Engineer: An aspartate at the end of a target helix meets several consecutive residues of our 92-residue minibinder. The target is the biliverdin-producing heme oxygenase of Rhizobium.

Target sequence: MVHYKTYLQGLLAFRRPLDDQMLLCHLPDEFGGWRPKAISPLIVADMKDLTLAPKLVSDAIYLKRDLESLLGTLYVLEGSTLGARILYRRANELGLDGTHGARHLHEQAASDGFVRFLQILDAAPDVDMNKVIGASDLAFQWAETAFKDNVNE

Starting binder: MNIDDIIDELEDIVDDVFKKVKSSKNKKVYKFAKEMAKKHPDKLEKLEEKFKKIKEEIEEDEDENGFSSPWFQIDLLAAYYVRFYYASKKNK

Here is the predicted structure of the unmutated complex.
């Protein structure tokens, strides 16, 4: 349980700044009306179930709004959900589920957001892959920072 | 929970993505995987070392539910990255 609570703190620190910025973003036409689902409200609800207060986050990553930056960031956001089925089963072993303490994992395990990312990337014309990769690297670095800073407390 | 079982299940998840990438006309998806791999040529070996380290940490932790390392979510993403790279090499 202690390690799960530490994981929730790191995950919220990672997701909330990016989820918030993505919600305010006018998504390019290449997204075809699709919008990535924010999971940070579910993480907060799960933390409330466990009597865990969110920690303050400072110096969060800035999300650039160009197509390549959005795609590169989405690779990390949606890719980080691929293991959710595994993590959800582990949360179930702690007595948690989609109605108590593990809502975000239940939602992520049902997500097709990574398939949507692949479809958008494939259909987009004239994408600068070096910029997409660079944005992915920045999002990975942010994730590592968010987990490291919230684990060490 | 056994880390080898986690790796096997992750491989199944990545194989589903690989099947979509391999079976489609998705040239940009293959290009993305290839370019990611070029930027991080030693990533596969380092990720295998990370999985070995995580296995040791899980085996030493009395709470063996796999949350002993807060980096576990990030390592799953990194393992997914490596599988994408591996798939791109097979498709040239």
């Amino acid at each position: 349980m202690v390690h799960y609570k530490t994981y929730l703190q790191g995950l919220l620190a990672f997701r909330r700044p990016l989820d918030d910025q993505m919600l305010l973003c006018h998504l390019p036409d290449e997204f075809g009306g699709w919008r990535p689902k924010a999971i940070s409200p579910l993480i907060v609800a799960d933390m409330k179930d466990l009597t865990l207060a969110p920690k303050l986050v400072s110096d969060a990553i800035y999300l650039k709004r160009d197509l390549e930056s959005l795609l590169g960031t989405l690779y990390v956001l949606e890719g980080s959900t691929l293991g959710a089925r595994i993590l959800y089963r582990r949360a179930n072993e702690l007595g948690l589920d989609g109605t108590h303490g593990a809502r975000h994992l239940h939602e992520q395990a049902a997500s097709d957001g990574f398939v949507r990312f692949l479809q958008i990337l494939d259909a987009a014309p004239d994408v600068d892959m070096n910029k997409v990769i660079g944005a992915s690297d920045l999002a990975f670095q942010w994730a590592e920072t968010a987990f490291k800073d919230n684990v060490n407390e | 929970m056994n880390i080898d079982d986690i790796i096997d299940e992750l491989e199944d998840i990545v194989d589903d993505v690989f099947k979509k990438v391999k079976s489609s006309k998705n040239k940009k998806v293959y290009k993305f995987a290839k370019e990611m791999a070029k930027k991080h040529p030693d990533k596969l070996e380092k990720l295998e070392e990370k999985f070995k380290k995580i296995k040791e940490e899980i085996e030493e932790d009395e709470d063996e539910n796999g949350f002993s390392s807060p980096w576990f979510q990030i390592d799953l993403l990194a393992a997914y990255y490596v599988r994408f790279y591996y798939a791109s090499k097979k498709n040239k």

Analyst: That aspartate is D122. Every structure and outcome here is a model's prediction, with no laboratory measurement behind it.

Engineer: On the binder, what does I6->V + E64->T + S68->G + P70->K do?

Analyst: Predicted binding is about level, so the starting design remains the parent, our best so far. Binder positions 6 and 70 still touch target I86 and V151 respectively, while T64 trades a marginal contact with target R90 for H3.

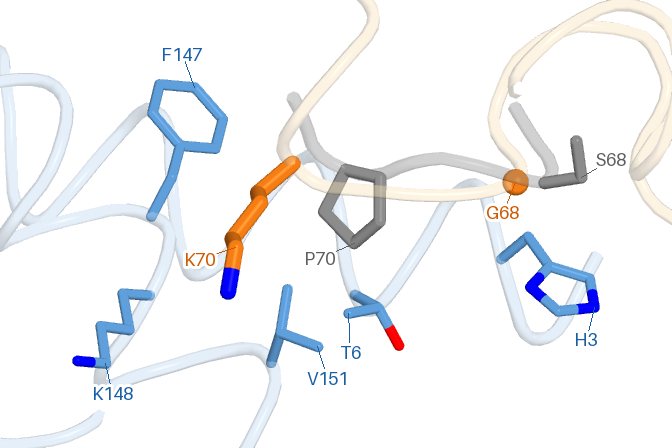
P70->K and S68->G near target H3 and V151, with old side chains gray, new ones orange and target residues blue. Dashes in these pictures mark polar contacts in a single prediction; the discussion ignores those that don't recur across predictions.

Engineer: And S68->G + S69->K + D75->P + V82->A?

Analyst: A predicted gain makes this the parent. The binder shifts: in helix 4, P75 meets target S80 and L87, while A82 touches F114 and forms a backbone hydrogen bond to Y75. Neither position had a steady contact before. Compact, uncharged side chains may let this helix sit closer.

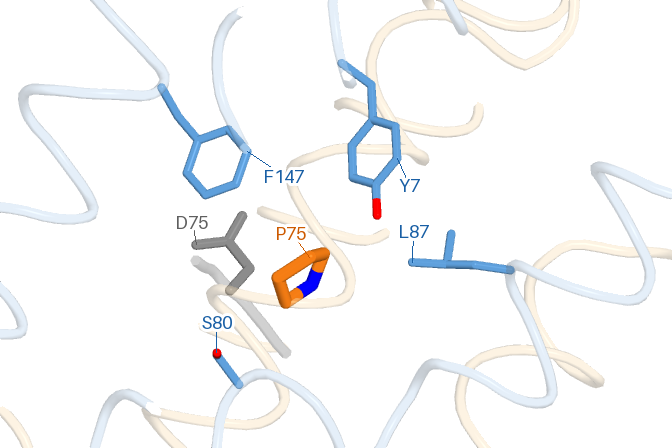
D75->P near target S80 and L87, with the old binder overlaid on the new pose.

Engineer: What about M36->Y + F67->R?

Analyst: It underperforms the parent in silico. Y36 still touches target I133, but loop residue 67 leaves target R90 and only grazes H3. Like charges may repel there.

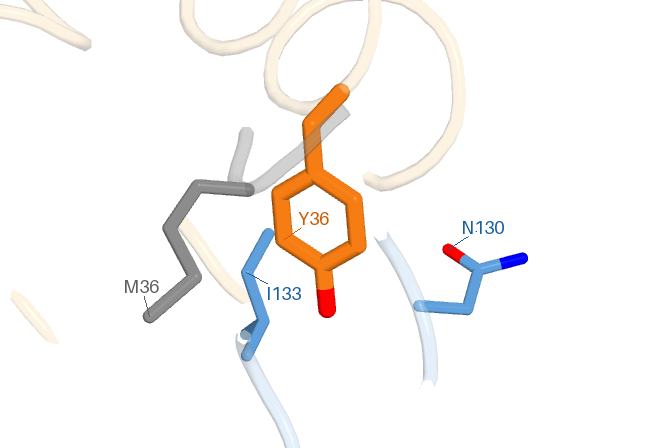
M36->Y near target N130 and I133, with the old binder overlaid on the new pose.

Engineer: How does M36->L + W71->D fare?

Analyst: It outperforms the parent in silico and replaces it. W71's broad packing gives way to a salt bridge from D71 to target R90, and binder F67 takes over target Y4 and Y7. L36 only brushes I133, while binder K39 pairs with target D137. Complementary charges plausibly contribute.

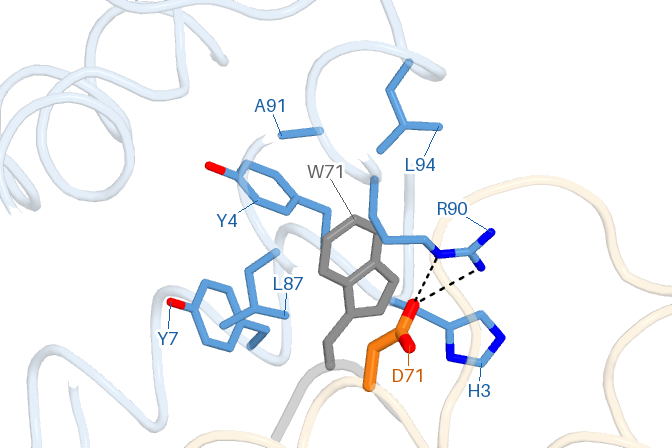
W71->D among target Y4, Y7, L87 and R90.

Engineer: Take I6->A + K39->A + K50->L + A78->L.

Analyst: That brings a large predicted loss. A39 cannot keep the salt bridge to target D137, and L78 loses alanine's contact with target S80, perhaps because leucine is too bulky.

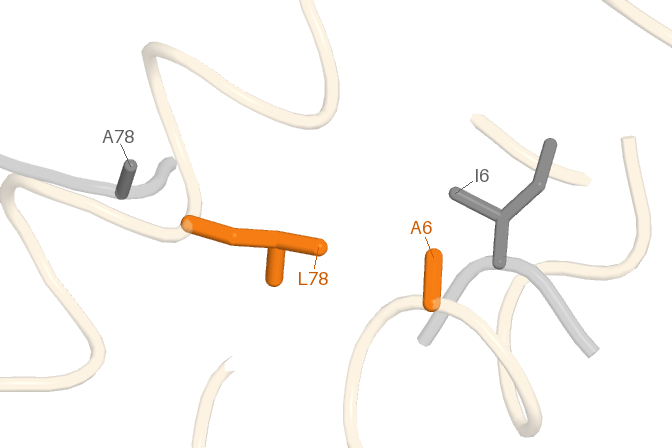
A78->L and I6->A, with the old binder overlaid on the new pose and no target residue near enough to draw.

Engineer: V17->Y + N26->Y?

Analyst: The pair is expected to hurt badly. Both tyrosines touch more target residues, but position 26 loses its backbone hydrogen bond to D122, and binder V14 and F18 leave target L82 and L118. The rings may wedge their neighbours away.

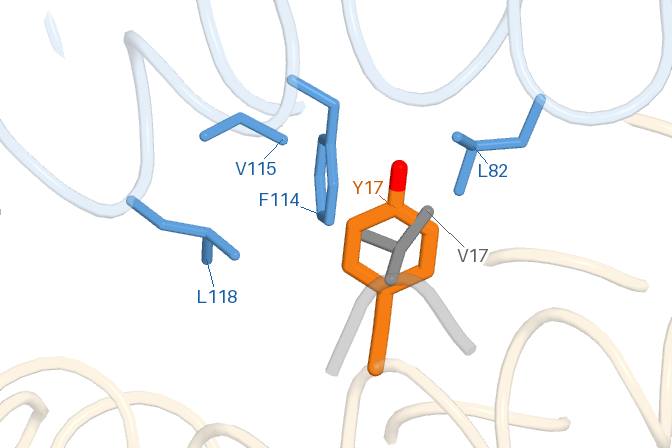
V17->Y beside target L82, F114 and V115.

Engineer: What happens with F18->I + S24->E + K31->R + A82->L?

Analyst: This candidate falls far below the parent in silico. Position 18 loses target F114 and L118, 31 loses M129, and 82 loses its hydrogen bond to Y75. This patch may need a ring at 18 and little bulk at 82.

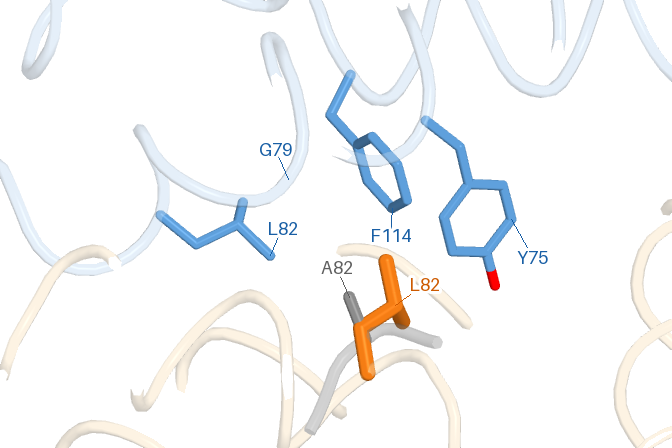
A82->L beside target Y75 and F114.

Engineer: And V21->S + F51->Y + N65->K + Y80->D?

Analyst: These are expected to help, giving a new parent. S21 and D80 keep their target partners, L118 and F140, while Y51 and K65 make little or no contact. Elsewhere, binder S23 hydrogen-bonds to target D122, and K28 adds packing against A124 and V127. The contacts don't reveal which replacement is responsible.

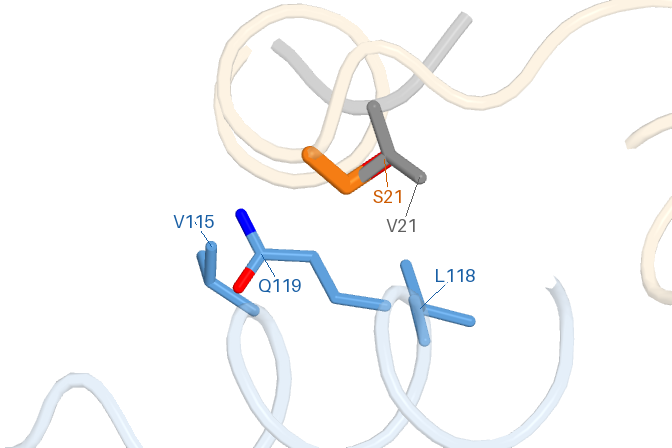
V21->S near target V115, L118 and Q119.

Engineer: Consider L10->S + I13->M + F18->Y + L36->V.

Analyst: The predicted loss is large. S10 only grazes target I86, M13 moves from R85 and I86 to L82, and Y18 and V36 have no steady partners. Thinner hydrophobic packing is a likely cause, and a ring at 18 is no guarantee of contact.

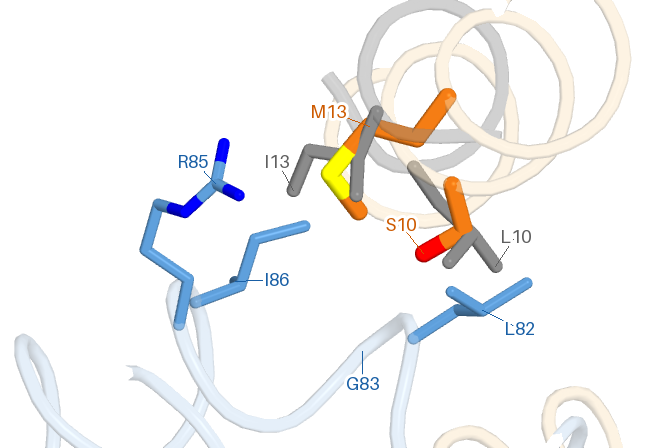
I13->M and L10->S near target L82, R85 and I86.

Engineer: I6->Y + K28->I + F67->L + L76->Y?

Analyst: It underperforms severely in silico. The binder shifts, I28 lacks lysine's hydrogen bonds to target D122 and A124, L67 leaves the Y4 and Y7 patch, and Y76 leaves the F140 and F147 patch. Several apparent anchors go together, so none alone takes the blame.

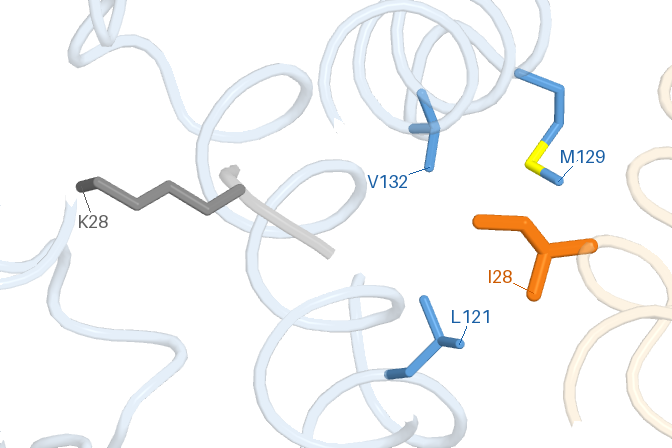
K28->I near target L121 and M129, with the old binder overlaid on the new pose.

Engineer: How about V14->W + F72->Y + P75->L + R83->S?

Analyst: A steep predicted loss follows. L75 touches more of the target, but Y72 loses H3, T6 and V151. S83 hydrogen-bonds to target Y75, yet seems too short to replace arginine's links to S136, D137 and F140. W14 swaps target L82 for F114.

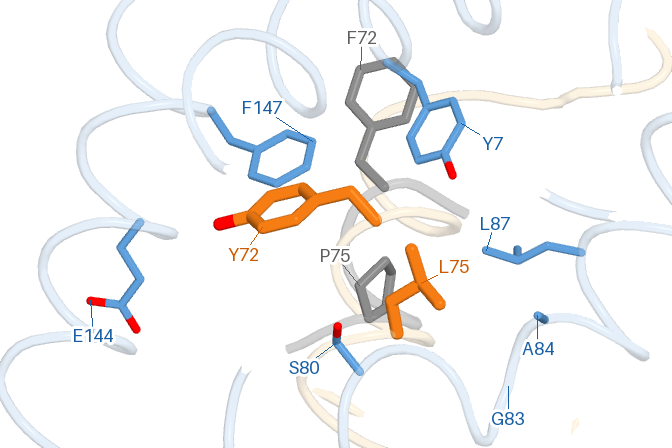
P75->L and F72->Y near target Y7, L87 and F147.

Engineer: What comes of D16->E + D80->Y?

Analyst: It is expected to hurt, despite a new salt bridge from E16 to target R85. Position 80 touches target F140 either way, so the contacts leave this unexplained.

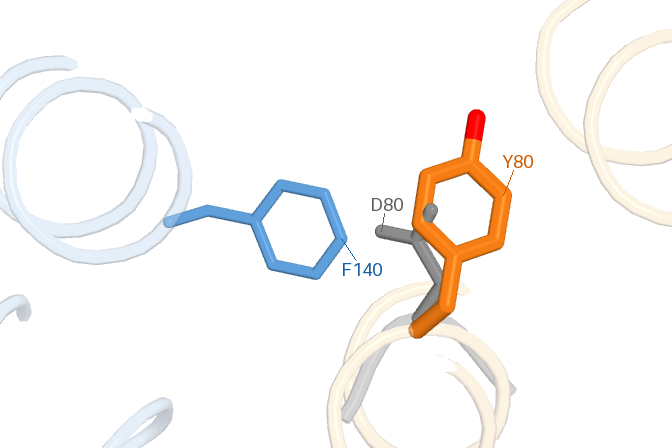
D80->Y beside target F140.

Engineer: And V14->I + E35->L + K69->P + F72->P?

Analyst: In silico it underperforms by a wide margin. P72 touches only target F147, giving up the ring's contacts with H3, T6, Y7 and V151. The added prolines may also distort the start of helix 4.

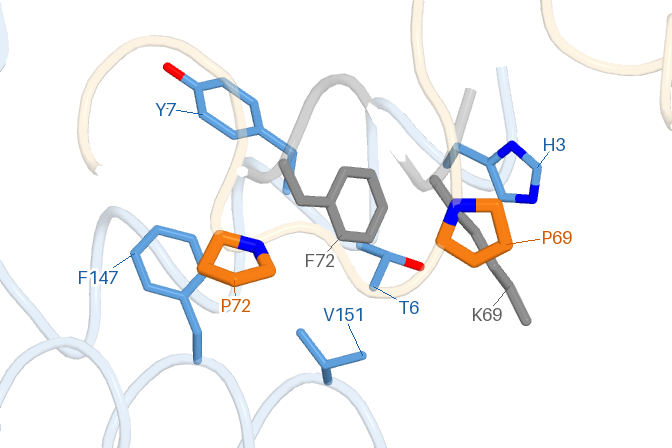
F72->P and K69->P near target H3, Y7 and F147.

Engineer: K28->D + A79->R?

Analyst: That is a heavy predicted loss, with no reliable placement of the binder. Judging from the parent, D28 would bring negative charge near target D122, and R79 could crowd S80 and F140.

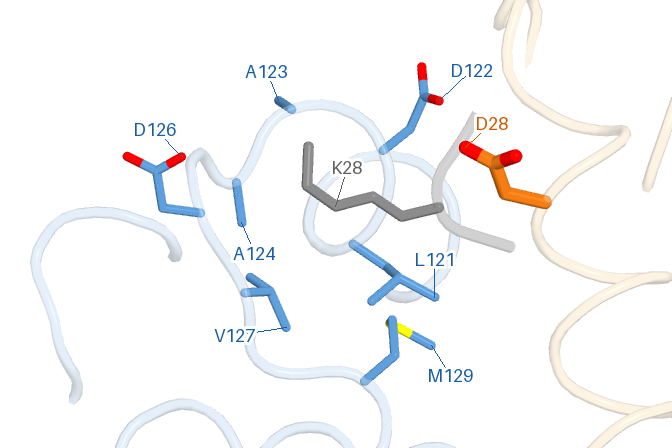
K28->D near target D122, A124 and M129.

Engineer: What of V17->F + G66->M + A78->I + D80->Y?

Analyst: It is expected to hurt greatly, and its position on the target is uncertain. Every replacement adds bulk. The parent's G66 makes backbone hydrogen bonds to target R90 and E93, which may depend on glycine's flexibility.

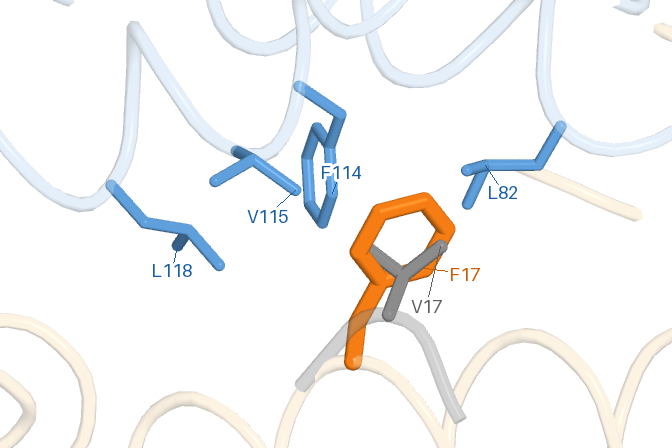
V17->F near target L82, F114 and V115.

Engineer: And S21->P + I74->M + A79->S + A82->P?

Analyst: This candidate shows a large predicted loss and no dependable binding arrangement. Proline could disturb helix 4 where A82 hydrogen-bonds to target Y75, and S79 adds polarity against target F140.

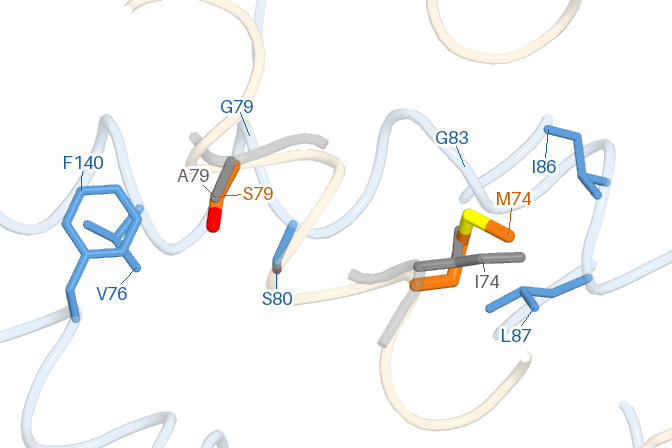
A79->S and I74->M near target S80, L87 and F140.

Engineer: Which design is best overall?

Analyst: The parent formed by V21->S + F51->Y + N65->K + Y80->D, which also carries S68->G + S69->K + D75->P + V82->A and M36->L + W71->D. It far outperforms the start in silico, with a confidently modelled interface.

Its sequence: MNIDDIIDELEDIVDDVFKKSKSSKNKKVYKFAKELAKKHPDKLEKLEEKYKKIKEEIEEDEDEKGFGKPDFQIPLLAADYARFYYASKKNK

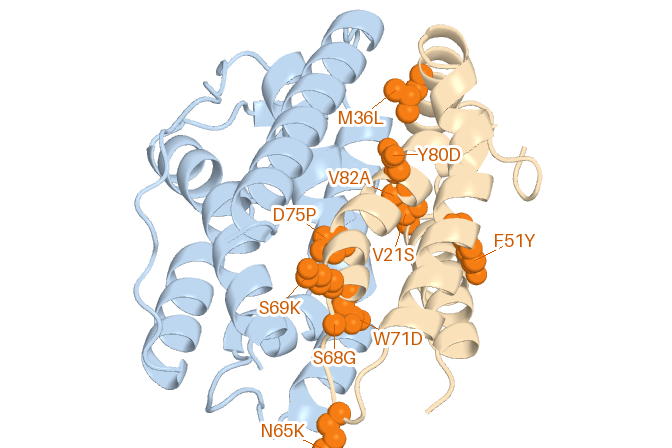
The final complex, with the target pale blue, the binder pale orange and side chains that differ from the start as orange spheres.

Engineer: What does this target want from a binder?

Analyst: Replacements come in groups, so individual roles are inferred. The predictions favor hydrophobic L10, I13, V14, V17 and F18 in helix 1, along target I86, L82, F114 and L118. They favor phenylalanines at 67 and 72 around target Y7, and leucine at 76 against F140 and F147.

Among charged residues, they favor binder K28 hydrogen-bonding to the backbone of target D122 and A124, K39 and R83 pairing with D137, and D71 with R90. Where helix 4 lies close to the target, they favor compact P75, A78, A79 and A82.

They argue against enlarging those small residues, putting rings at 17, or removing the charged and aromatic anchors. A side chain that touches more of the target can still belong to a design with weaker predicted binding.